# Editing a nanobody against a Strongyloidea NR LBD protein

The target, an NR LBD domain-containing protein from Strongyloidea, possibly one domain of it: MHRHVVKVFRETQITLEEYCFVKTLILFSGVAPLTDAGTEVVLRARRKYAALLSEYIATTRPDLTTDEQLERFSLLFSTIPYMMVRILCTSRST

The starting binder, a 121-residue nanobody (VHH): EVQLVESGGGLVQAGGFLRLSCELRGSTVDNYIIAWFRQAPGKEREFVAGMVWIDLYKEFVKGRFTISRDNAKSTVYLQMSSLKPEDTAIYFCARGELGGNPLRKEYYDYWGRGTQVTVSS

Structure prediction before any mutation:
Amino acid sequence: MHRHVVKVFRETQITLEEYCFVKTLILFSGVAPLTDAGTEVVLRARRKYAALLSEYIATTRPDLTTDEQLERFSLLFSTIPYMMVRILCTSRST
Amino acid sequence: EVQLVESGGGLVQAGGFLRLSCELRGSTVDNYIIAWFRQAPGKEREFVAGMVWIDLYKEFVKGRFTISRDNAKSTVYLQMSSLKPEDTAIYFCARGELGGNPLRKEYYDYWGRGTQVTVSS
């Protein structure tokens, strides 16, 4: 696991539900090449699940200010490329 | 080479509107993080709004500012309404790679020169 991912997950104390959202976003991050129709489906899915993660944080962490909730989303979101690279490398090997 | 060019700044009265544009020359908008930062005199450059698959806004602009894009023109916009004197700053457009905290200026590799926004009372 990339050092950035471990650091962020430790610092945020990521919940199981947040981890499931991150995993879902990873699935929609690494799909290429795409048709025009497939690209639109992926773009919609990215927006949908990113919005759901943001809403999940807002509803489960009302103790955080709006800007603190934004920080939490941004930290979790920042892990996606590092986890995506690992998934892509594994897929090519198998 | 990537170059970001901001435009649309100016002098406006409180309660007014402005639309900032950021043209990304030599770059697309997709697959990058794109954000607007601002810097008031004597202050640090601060995140205002960004595009990270969804639209992100700091609380101090939420409901007043809207970020948007035109992929065909490789352009990102910041529509500003209900402007206040405290919004007076130089507004910068920035592009970064996915893989860092999009709220932090350190994760952006390309910056425009900025456009001045001045809001009079």
């Amino acid at each position: 696991m990339h050092r950035h991912v471990v650091k962020v997950f430790r610092e945020t104390q990521i919940t199981l539900e947040e981890y499931c959202f991150v995993k879902t976003l990873i699935l929609f991050s690494g799909v290429a090449p795409l048709t025009d129709a497939g690209t639109e489906v992926v773009l919609r899915a990215r927006r949908k699940y990113a919005a759901l993660l943001s809403e999940y944080i807002a509803t489960t962490r009302p103790d955080l200010t709006t800007d603190e909730q934004l920080e939490r989303f941004s930290l979790l979101f920042s892990t996606i490329p590092y986890m995506m690279v690992r998934i892509l490398c594994t897929s090519r090997s198998t | 080479e990537v170059q970001l060019v901001e435009s649309g700044g100016g002098l406006v009265q409180a309660g007014g509107f402005l639309r900032l544009s950021c043209e990304l020359r030599g770059s697309t908008v997709d697959n990058y993080i794109i954000a607007w930062f601002r810097q008031a005199p004597g202050k640090e450059r601060e995140f205002v709004a960004g595009m990270v698959w969804i639209d992100l806004y700091k609380e101090f602009v939420k409901g007043r500012f809207t970020i948007s894009r035109d992929n065909a023109k490789s352009t990102v916009y910041l529509q500003m309404s209900s402007l206040k004197p405290e919004d007076t700053a130089i507004y910068f457009c920035a592009r970064g790679e996915l893989g860092g905290n999009p709220l932090r200026k350190e994760y952006y590799d390309y910056w425009g020169r900025g456009t001045q926004v001045t809001v009079s009372s």

The site is mostly helical. On the target, a largely hydrophobic surface including Ala50, Ala51, Leu70, Phe73, Phe77 and Pro81 lies among charged and polar residues such as Arg46, Arg47, Asp67, Glu71 and Ser74. The starting binder meets it with CDR2 and CDR3.

Every structure and binding outcome here is computed, not measured. Numbering is sequential along each chain, with no antibody scheme. Each round edits the template, the best design so far.

## Round 1: Leu56Tyr + Leu98Asp

With Leu56Tyr + Leu98Asp, the binder is predicted to bind far less avidly. In the template, CDR2's Leu56 packs against target Leu70 and Phe73, and CDR3's Leu98 against target Phe77 and Pro81. The variant has no reliable pose. Extra bulk at 56 or a charge beside hydrophobic residues at 98 could be responsible.

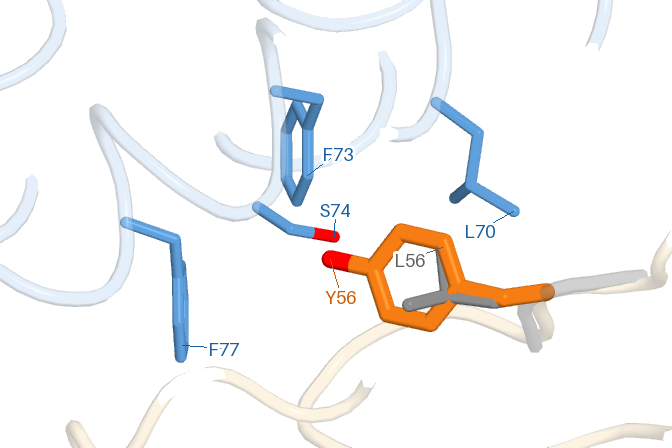
Leu56Tyr near target Leu70, Phe73, Ser74 and Phe77, with the old side chain gray, the new one orange and target residues blue. Here and below, any dashes link polar atoms that lie close in one sampled model; the discussion ignores those that don't recur across predictions.

## Round 2: Leu56Trp + Leu98Met

The Leu56Trp + Leu98Met variant should, by prediction, bind far less tightly than the template. Again the pose is uncertain, although position 98 stays hydrophobic. Both rounds put an aromatic ring where Leu56 meets target Leu70 and Phe73, which suggests limited room, but neither tests that alone.

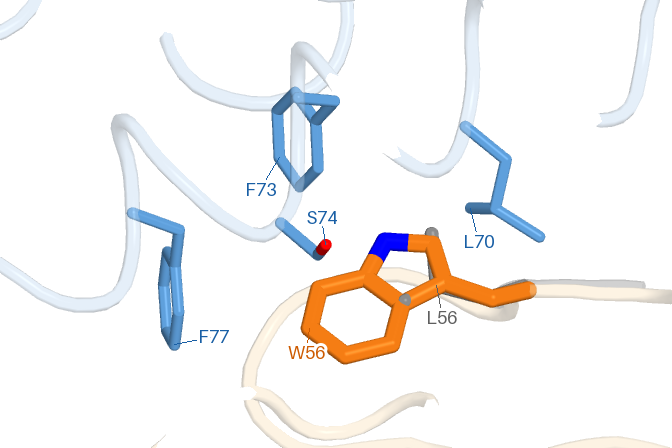
Leu56Trp near target Leu70, Phe73, Ser74 and Phe77.

## Round 3: Asn101Thr + Arg104Lys

Bottom line on Asn101Thr + Arg104Lys: poorer predicted binding. Binder Asn101 hydrogen-bonds to target Glu71 and touches Leu75, while binder Arg104 forms a salt bridge with the same glutamate. Both replacements are shorter and may reach it less well, but the variant cannot be placed with confidence.

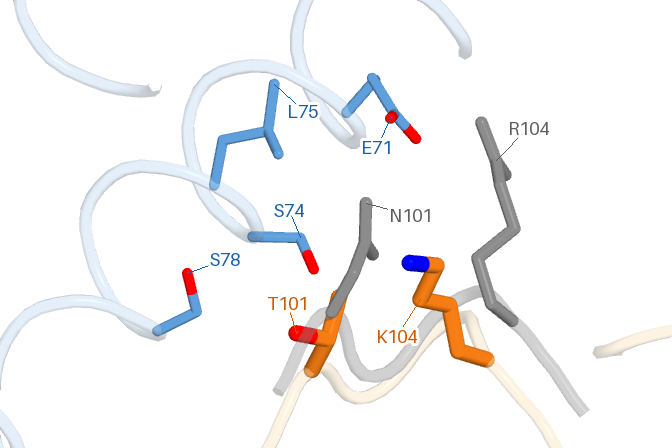
Asn101Thr + Arg104Lys near target Glu71, Ser74, Leu75 and Ser78.

## Round 4: Ile54Tyr

With Ile54Tyr, the binder is expected to bind less avidly. Binder Ile54 sits against target Arg47, Ala50, Ala51 and Phe73. Tyrosine keeps the alanines and reaches target Ser54, but loses Arg47 and Phe73. The long, flat ring probably fits this spot less snugly than isoleucine.

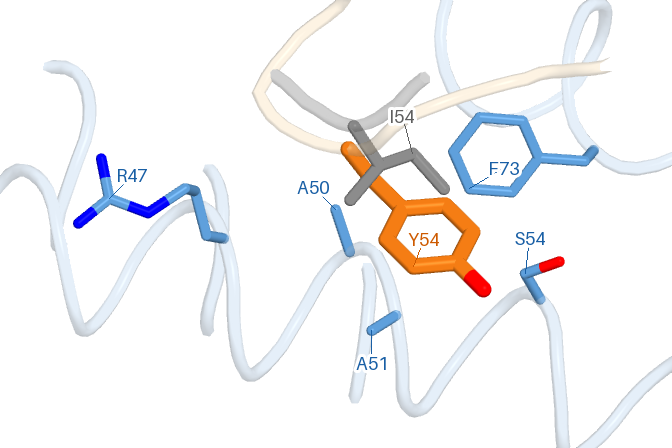
Ile54Tyr near target Arg47, Ala50, Ala51, Ser54 and Phe73.

## Round 5: Gly100Ser

The Gly100Ser variant is predicted to bind about as well as the template. Binder Gly100 only grazes target Ser74 and Ser78, and serine only grazes Phe77 and Ser78. The small side chain seems tolerated without finding a useful partner, and the template keeps glycine.

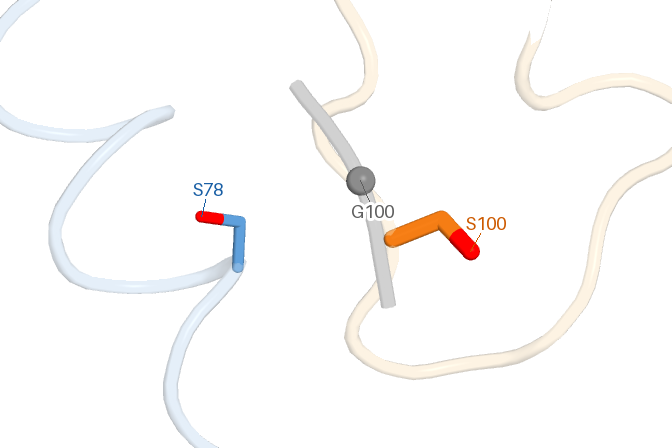
Gly100Ser beside target Ser78.

## Round 6: Leu98Val

Bottom line on Leu98Val: predicted binding essentially unaffected. The shorter valine retains target Phe77 but gives up Pro81, while binder Ile33 gains contact with Phe77. Either that compensates or leucine's reach matters little. The edit is not carried forward.

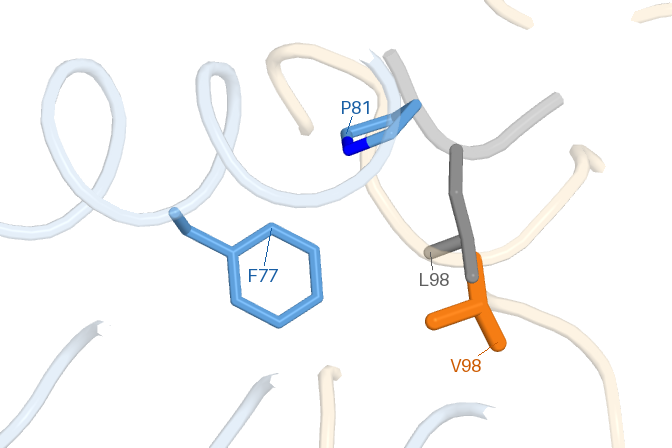
Leu98Val near target Phe77 and Pro81.

## Round 7: Leu56Met

With Leu56Met, the binder is modelled to bind much as before. Methionine covers target Leu70 and Phe73 just as leucine does, consistent with a spot suited to a medium-sized, nonaromatic hydrophobic side chain. Leu56 stays.

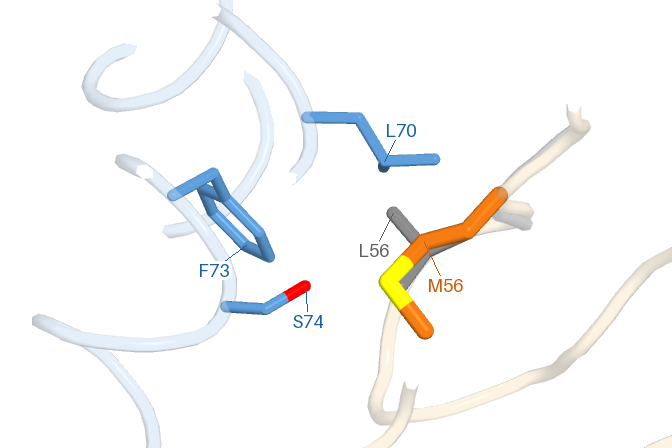
Leu56Met near target Leu70, Phe73 and Ser74.

## Round 8: Gly99Tyr + Leu103Val

The Gly99Tyr + Leu103Val variant is expected to bind about as tightly as the template. Binder Gly99 scarcely touches the target, whereas tyrosine hydrogen-bonds to target Ser29 and lies against Phe77, Ile80, Pro81 and Met84. At 103, valine keeps target Leu70 and Ser74 but loses leucine's contact with Glu71.

Elsewhere, binder Phe47 gains target Leu70, and binder Trp53 trades target Ser29 for Arg47. A gain at 99 may be offset by a loss at 103, though the pairing leaves that open. Neither edit is kept.

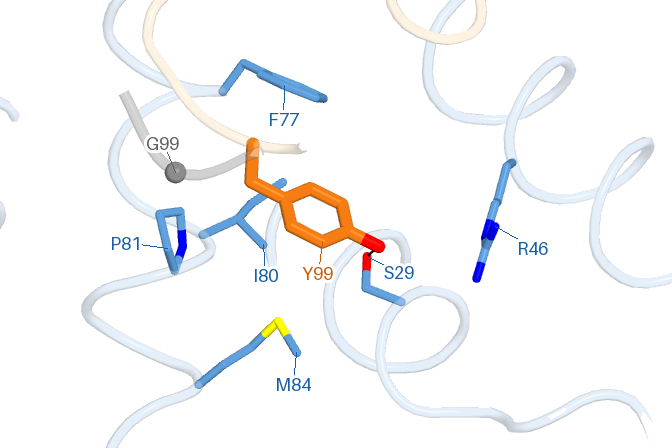
Gly99Tyr near target Ser29, Arg46, Phe77, Ile80, Pro81 and Met84, with the old binder laid onto the new pose.

## Round 9: Leu103Glu

Bottom line on Leu103Glu: much poorer predicted binding. Binder Leu103 rests on target Leu70, Glu71 and Ser74, and the variant yields no trustworthy pose. A carboxylate here would sit near target Glu71 and Asp67, so charge repulsion is a likely cause.

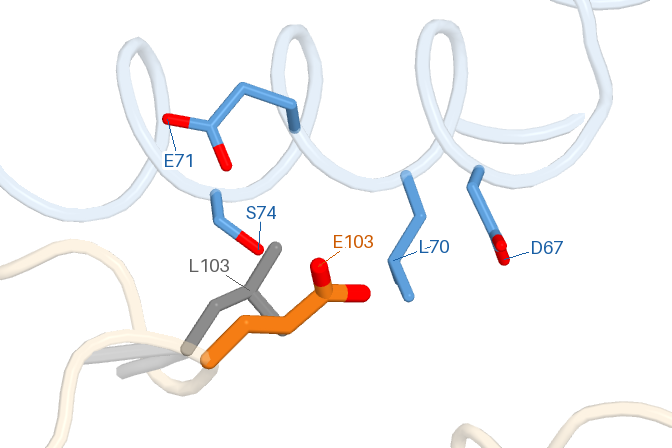
Leu103Glu near target Asp67, Leu70, Glu71 and Ser74, with the variant laid onto the earlier design's pose.

## Round 10: Lys58Arg + Leu103Gln

With Lys58Arg + Leu103Gln, the binder is predicted to bind more avidly, and this becomes the template. Binder Lys58 only brushes target Asp67 and Leu70, while arginine packs against Asp67 and forms a salt bridge with it. Binder Gln103 keeps target Leu70 and hydrogen-bonds to Glu71 and Ser74.

Glutamine has nearly glutamate's shape, but its neutral amide can donate hydrogen bonds, which plausibly suits this acidic edge. Either edit, or both, could account for the gain.

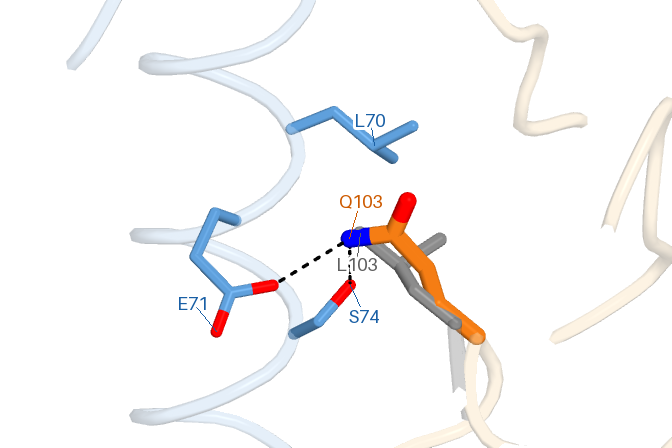
Leu103Gln near target Leu70, Glu71 and Ser74.

## Round 11: Ile54Leu + Gln103Leu

The Ile54Leu + Gln103Leu variant should bind less tightly than the template, according to the prediction. Binder Leu54 keeps target Ala50, Ala51 and Phe73 but loses Arg47. Leu103 still packs in place but cannot hydrogen-bond to target Glu71 and Ser74, and binder Arg58 loses its packing on target Asp67. The result fits a role for glutamine's amide without isolating it.

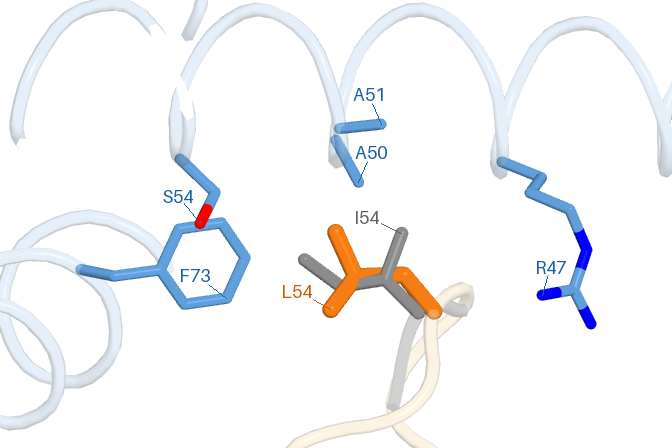
Ile54Leu near target Arg47, Ala50, Ala51, Ser54 and Phe73.

## Round 12: Gly99Phe

Bottom line on Gly99Phe: improved predicted binding, and a new template. Glycine merely skims target Pro81, whereas phenylalanine lies against Ser29, Ile80, Pro81 and Met84. Covering this largely hydrophobic patch probably drives the gain. Tyrosine reaches it too in round 8, but alongside another edit and on a different template, so the rings cannot be compared directly.

Other contacts shift: binder Trp53 takes over target Arg47 from binder Ile54, binder Glu59 packs against target Asp67, and binder Asn101 gains target Ser78.

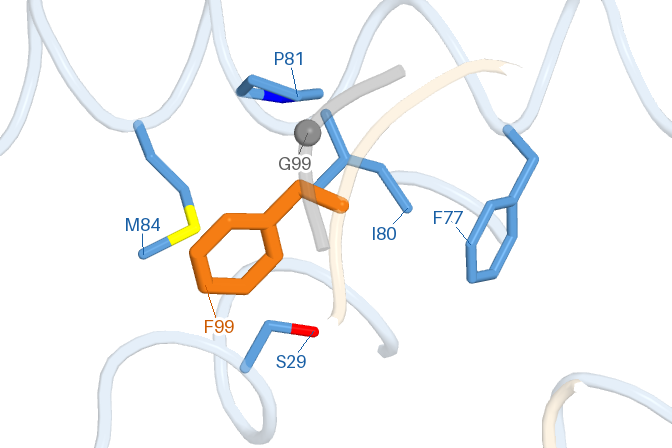
Gly99Phe near target Ser29, Phe77, Ile80, Pro81 and Met84, with the old binder laid onto the new pose.

## Round 13: Asn101Ser + Pro102Tyr

With Asn101Ser + Pro102Tyr, the binder is expected to bind far less avidly. Binder Asn101 now rests on target Ser74 and Ser78, which serine hardly reaches. Tyr102 keeps proline's contact with target Ser74, adds a backbone hydrogen bond to it and reaches Phe77.

Binder Glu59 also gains a hydrogen bond to target Thr66 and is no longer close to Asp67's like charge. However, binder Asp30 loses target Leu43, and binder Val52 loses target Phe77. The added contacts may come at the cost of CDR3's shape, through either edit.

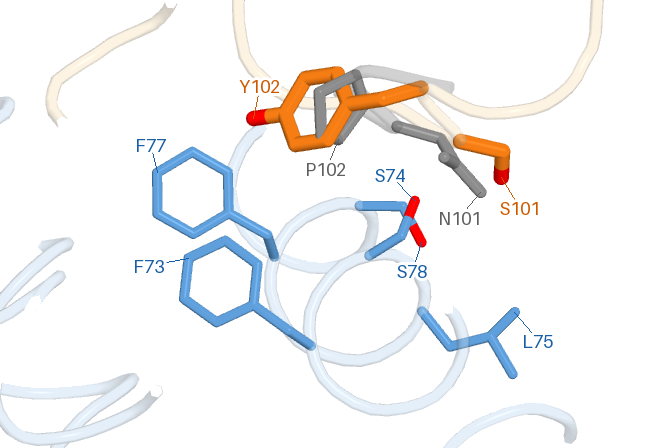
Asn101Ser + Pro102Tyr near target Phe73, Ser74, Leu75, Phe77 and Ser78.

## Round 14: Asn101Tyr

The Asn101Tyr variant is predicted to bind far less tightly than the template. No dependable pose emerges, but a ring may be too large for asparagine's place against target Ser74 and Ser78. Size alone may not be the whole story, since the threonine and serine variants also fare worse, albeit with second edits.

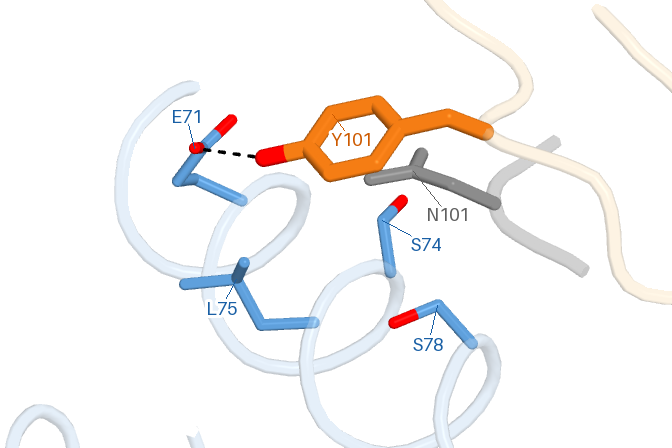
Asn101Tyr near target Glu71, Ser74, Leu75 and Ser78.

## Round 15: Leu98Pro

Bottom line on Leu98Pro: greatly improved predicted binding, making this the template. By now, binder Leu98 only grazes target Ser29, Arg46 and Phe77, and proline likewise only grazes Arg46 and Phe77. The difference shows next door, where binder Phe99 gains target Leu25 and Arg46 and gives up Met84.

Proline's own contacts do not explain the gain. It may restrain the loop so that Phe99 seats better, a different effect from simply shortening the side chain to valine.

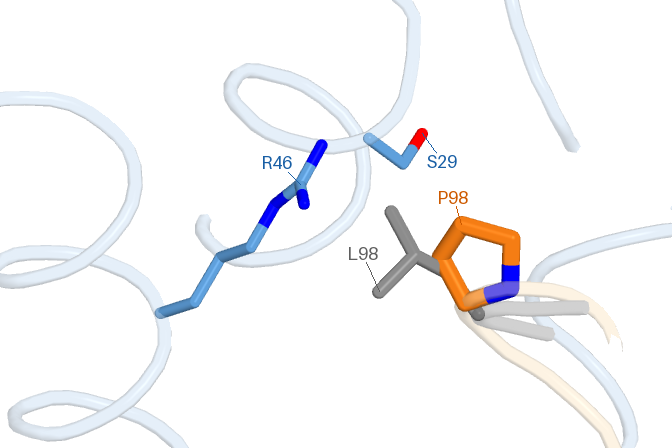
Leu98Pro near target Ser29 and Arg46.

## Round 16: Asp30Ser + Arg58Leu

With Asp30Ser + Arg58Leu, the binder is modelled to bind far less avidly. In the template, CDR1's Asp30 touches target Leu43, and binder Arg58 pairs with target Asp67. The variant's pose is unresolved. Leucine cannot make that salt bridge, a plausible cause, but the edit at 30 may contribute.

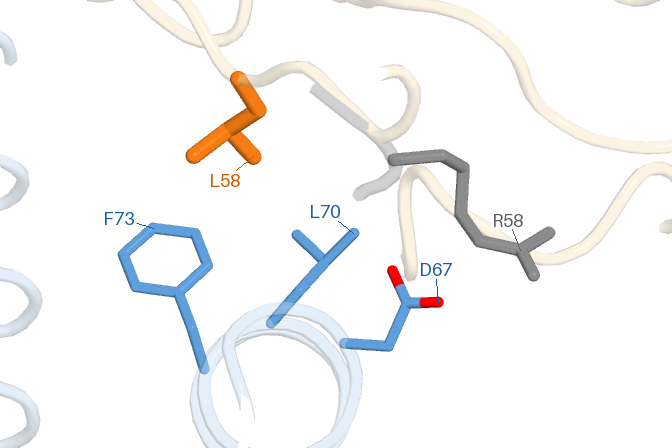
Arg58Leu near target Asp67, Leu70 and Phe73, with the variant laid onto the earlier design's pose.

## Round 17: Pro102Ser

The Pro102Ser variant is expected to bind far less tightly than the template. Proline packs against target Ser74, which serine scarcely touches. Farther away, binder Asp30 and Trp53 both lose target Leu43, and Trp53 also loses target Arg47. As in round 13, replacing proline comes with distant losses, suggesting that its rigid ring helps set the binder's orientation.

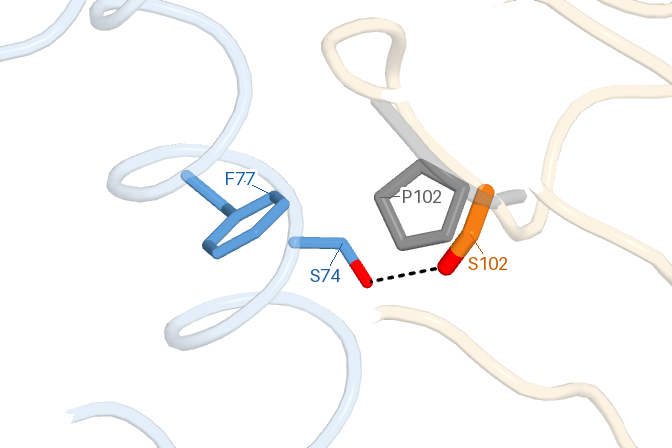
Pro102Ser near target Ser74 and Phe77.

## The resulting design

The best design overall comes from round 15 and carries Lys58Arg + Leu98Pro + Gly99Phe + Leu103Gln. It is predicted to bind far better than the start, with a confidently modelled interface.

Its sequence: EVQLVESGGGLVQAGGFLRLSCELRGSTVDNYIIAWFRQAPGKEREFVAGMVWIDLYREFVKGRFTISRDNAKSTVYLQMSSLKPEDTAIYFCARGEPFGNPQRKEYYDYWGRGTQVTVSS

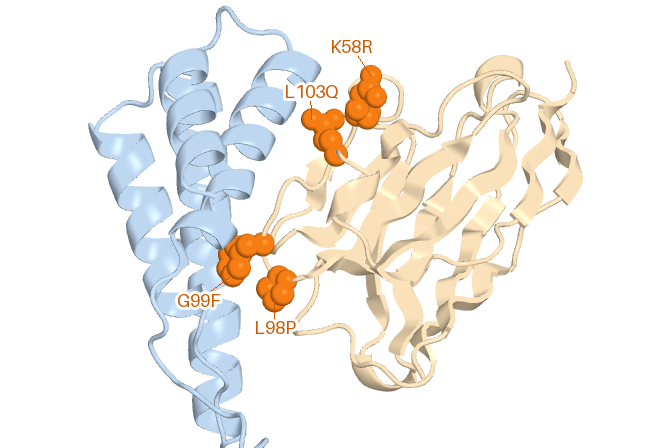
The whole final complex, with the target pale blue, the binder pale orange and side chains that differ from the start as orange spheres.

## What this target wants

The predictions favor hydrophobic coverage of the central surface. Binder Val52 and Trp53 meet target Phe77, with Trp53 extending to Leu43, Arg46 and Arg47. Binder Ile54 and Leu56 cover target Ala50, Ala51, Leu70 and Phe73. Isoleucine is preferred at 54, and leucine or methionine suits 56.

In CDR3, they favor phenylalanine at 99, against target Leu25, Ser29, Arg46, Phe77, Ile80 and Pro81. Prolines at 98 and 102 probably shape the loop, and asparagine is the best residue tried at 101.

At the acidic edge, they favor binder Arg58 opposite target Asp67, together with binder Gln103 hydrogen-bonding to target Glu71 and Ser74.

The clearest things to avoid in the binder are glutamate at 103, tyrosine at 54 or 101, and serine in place of Pro102. Aromatics at 56 and loss of the positive charge at 58 also look unfavorable, though that evidence comes only from paired edits.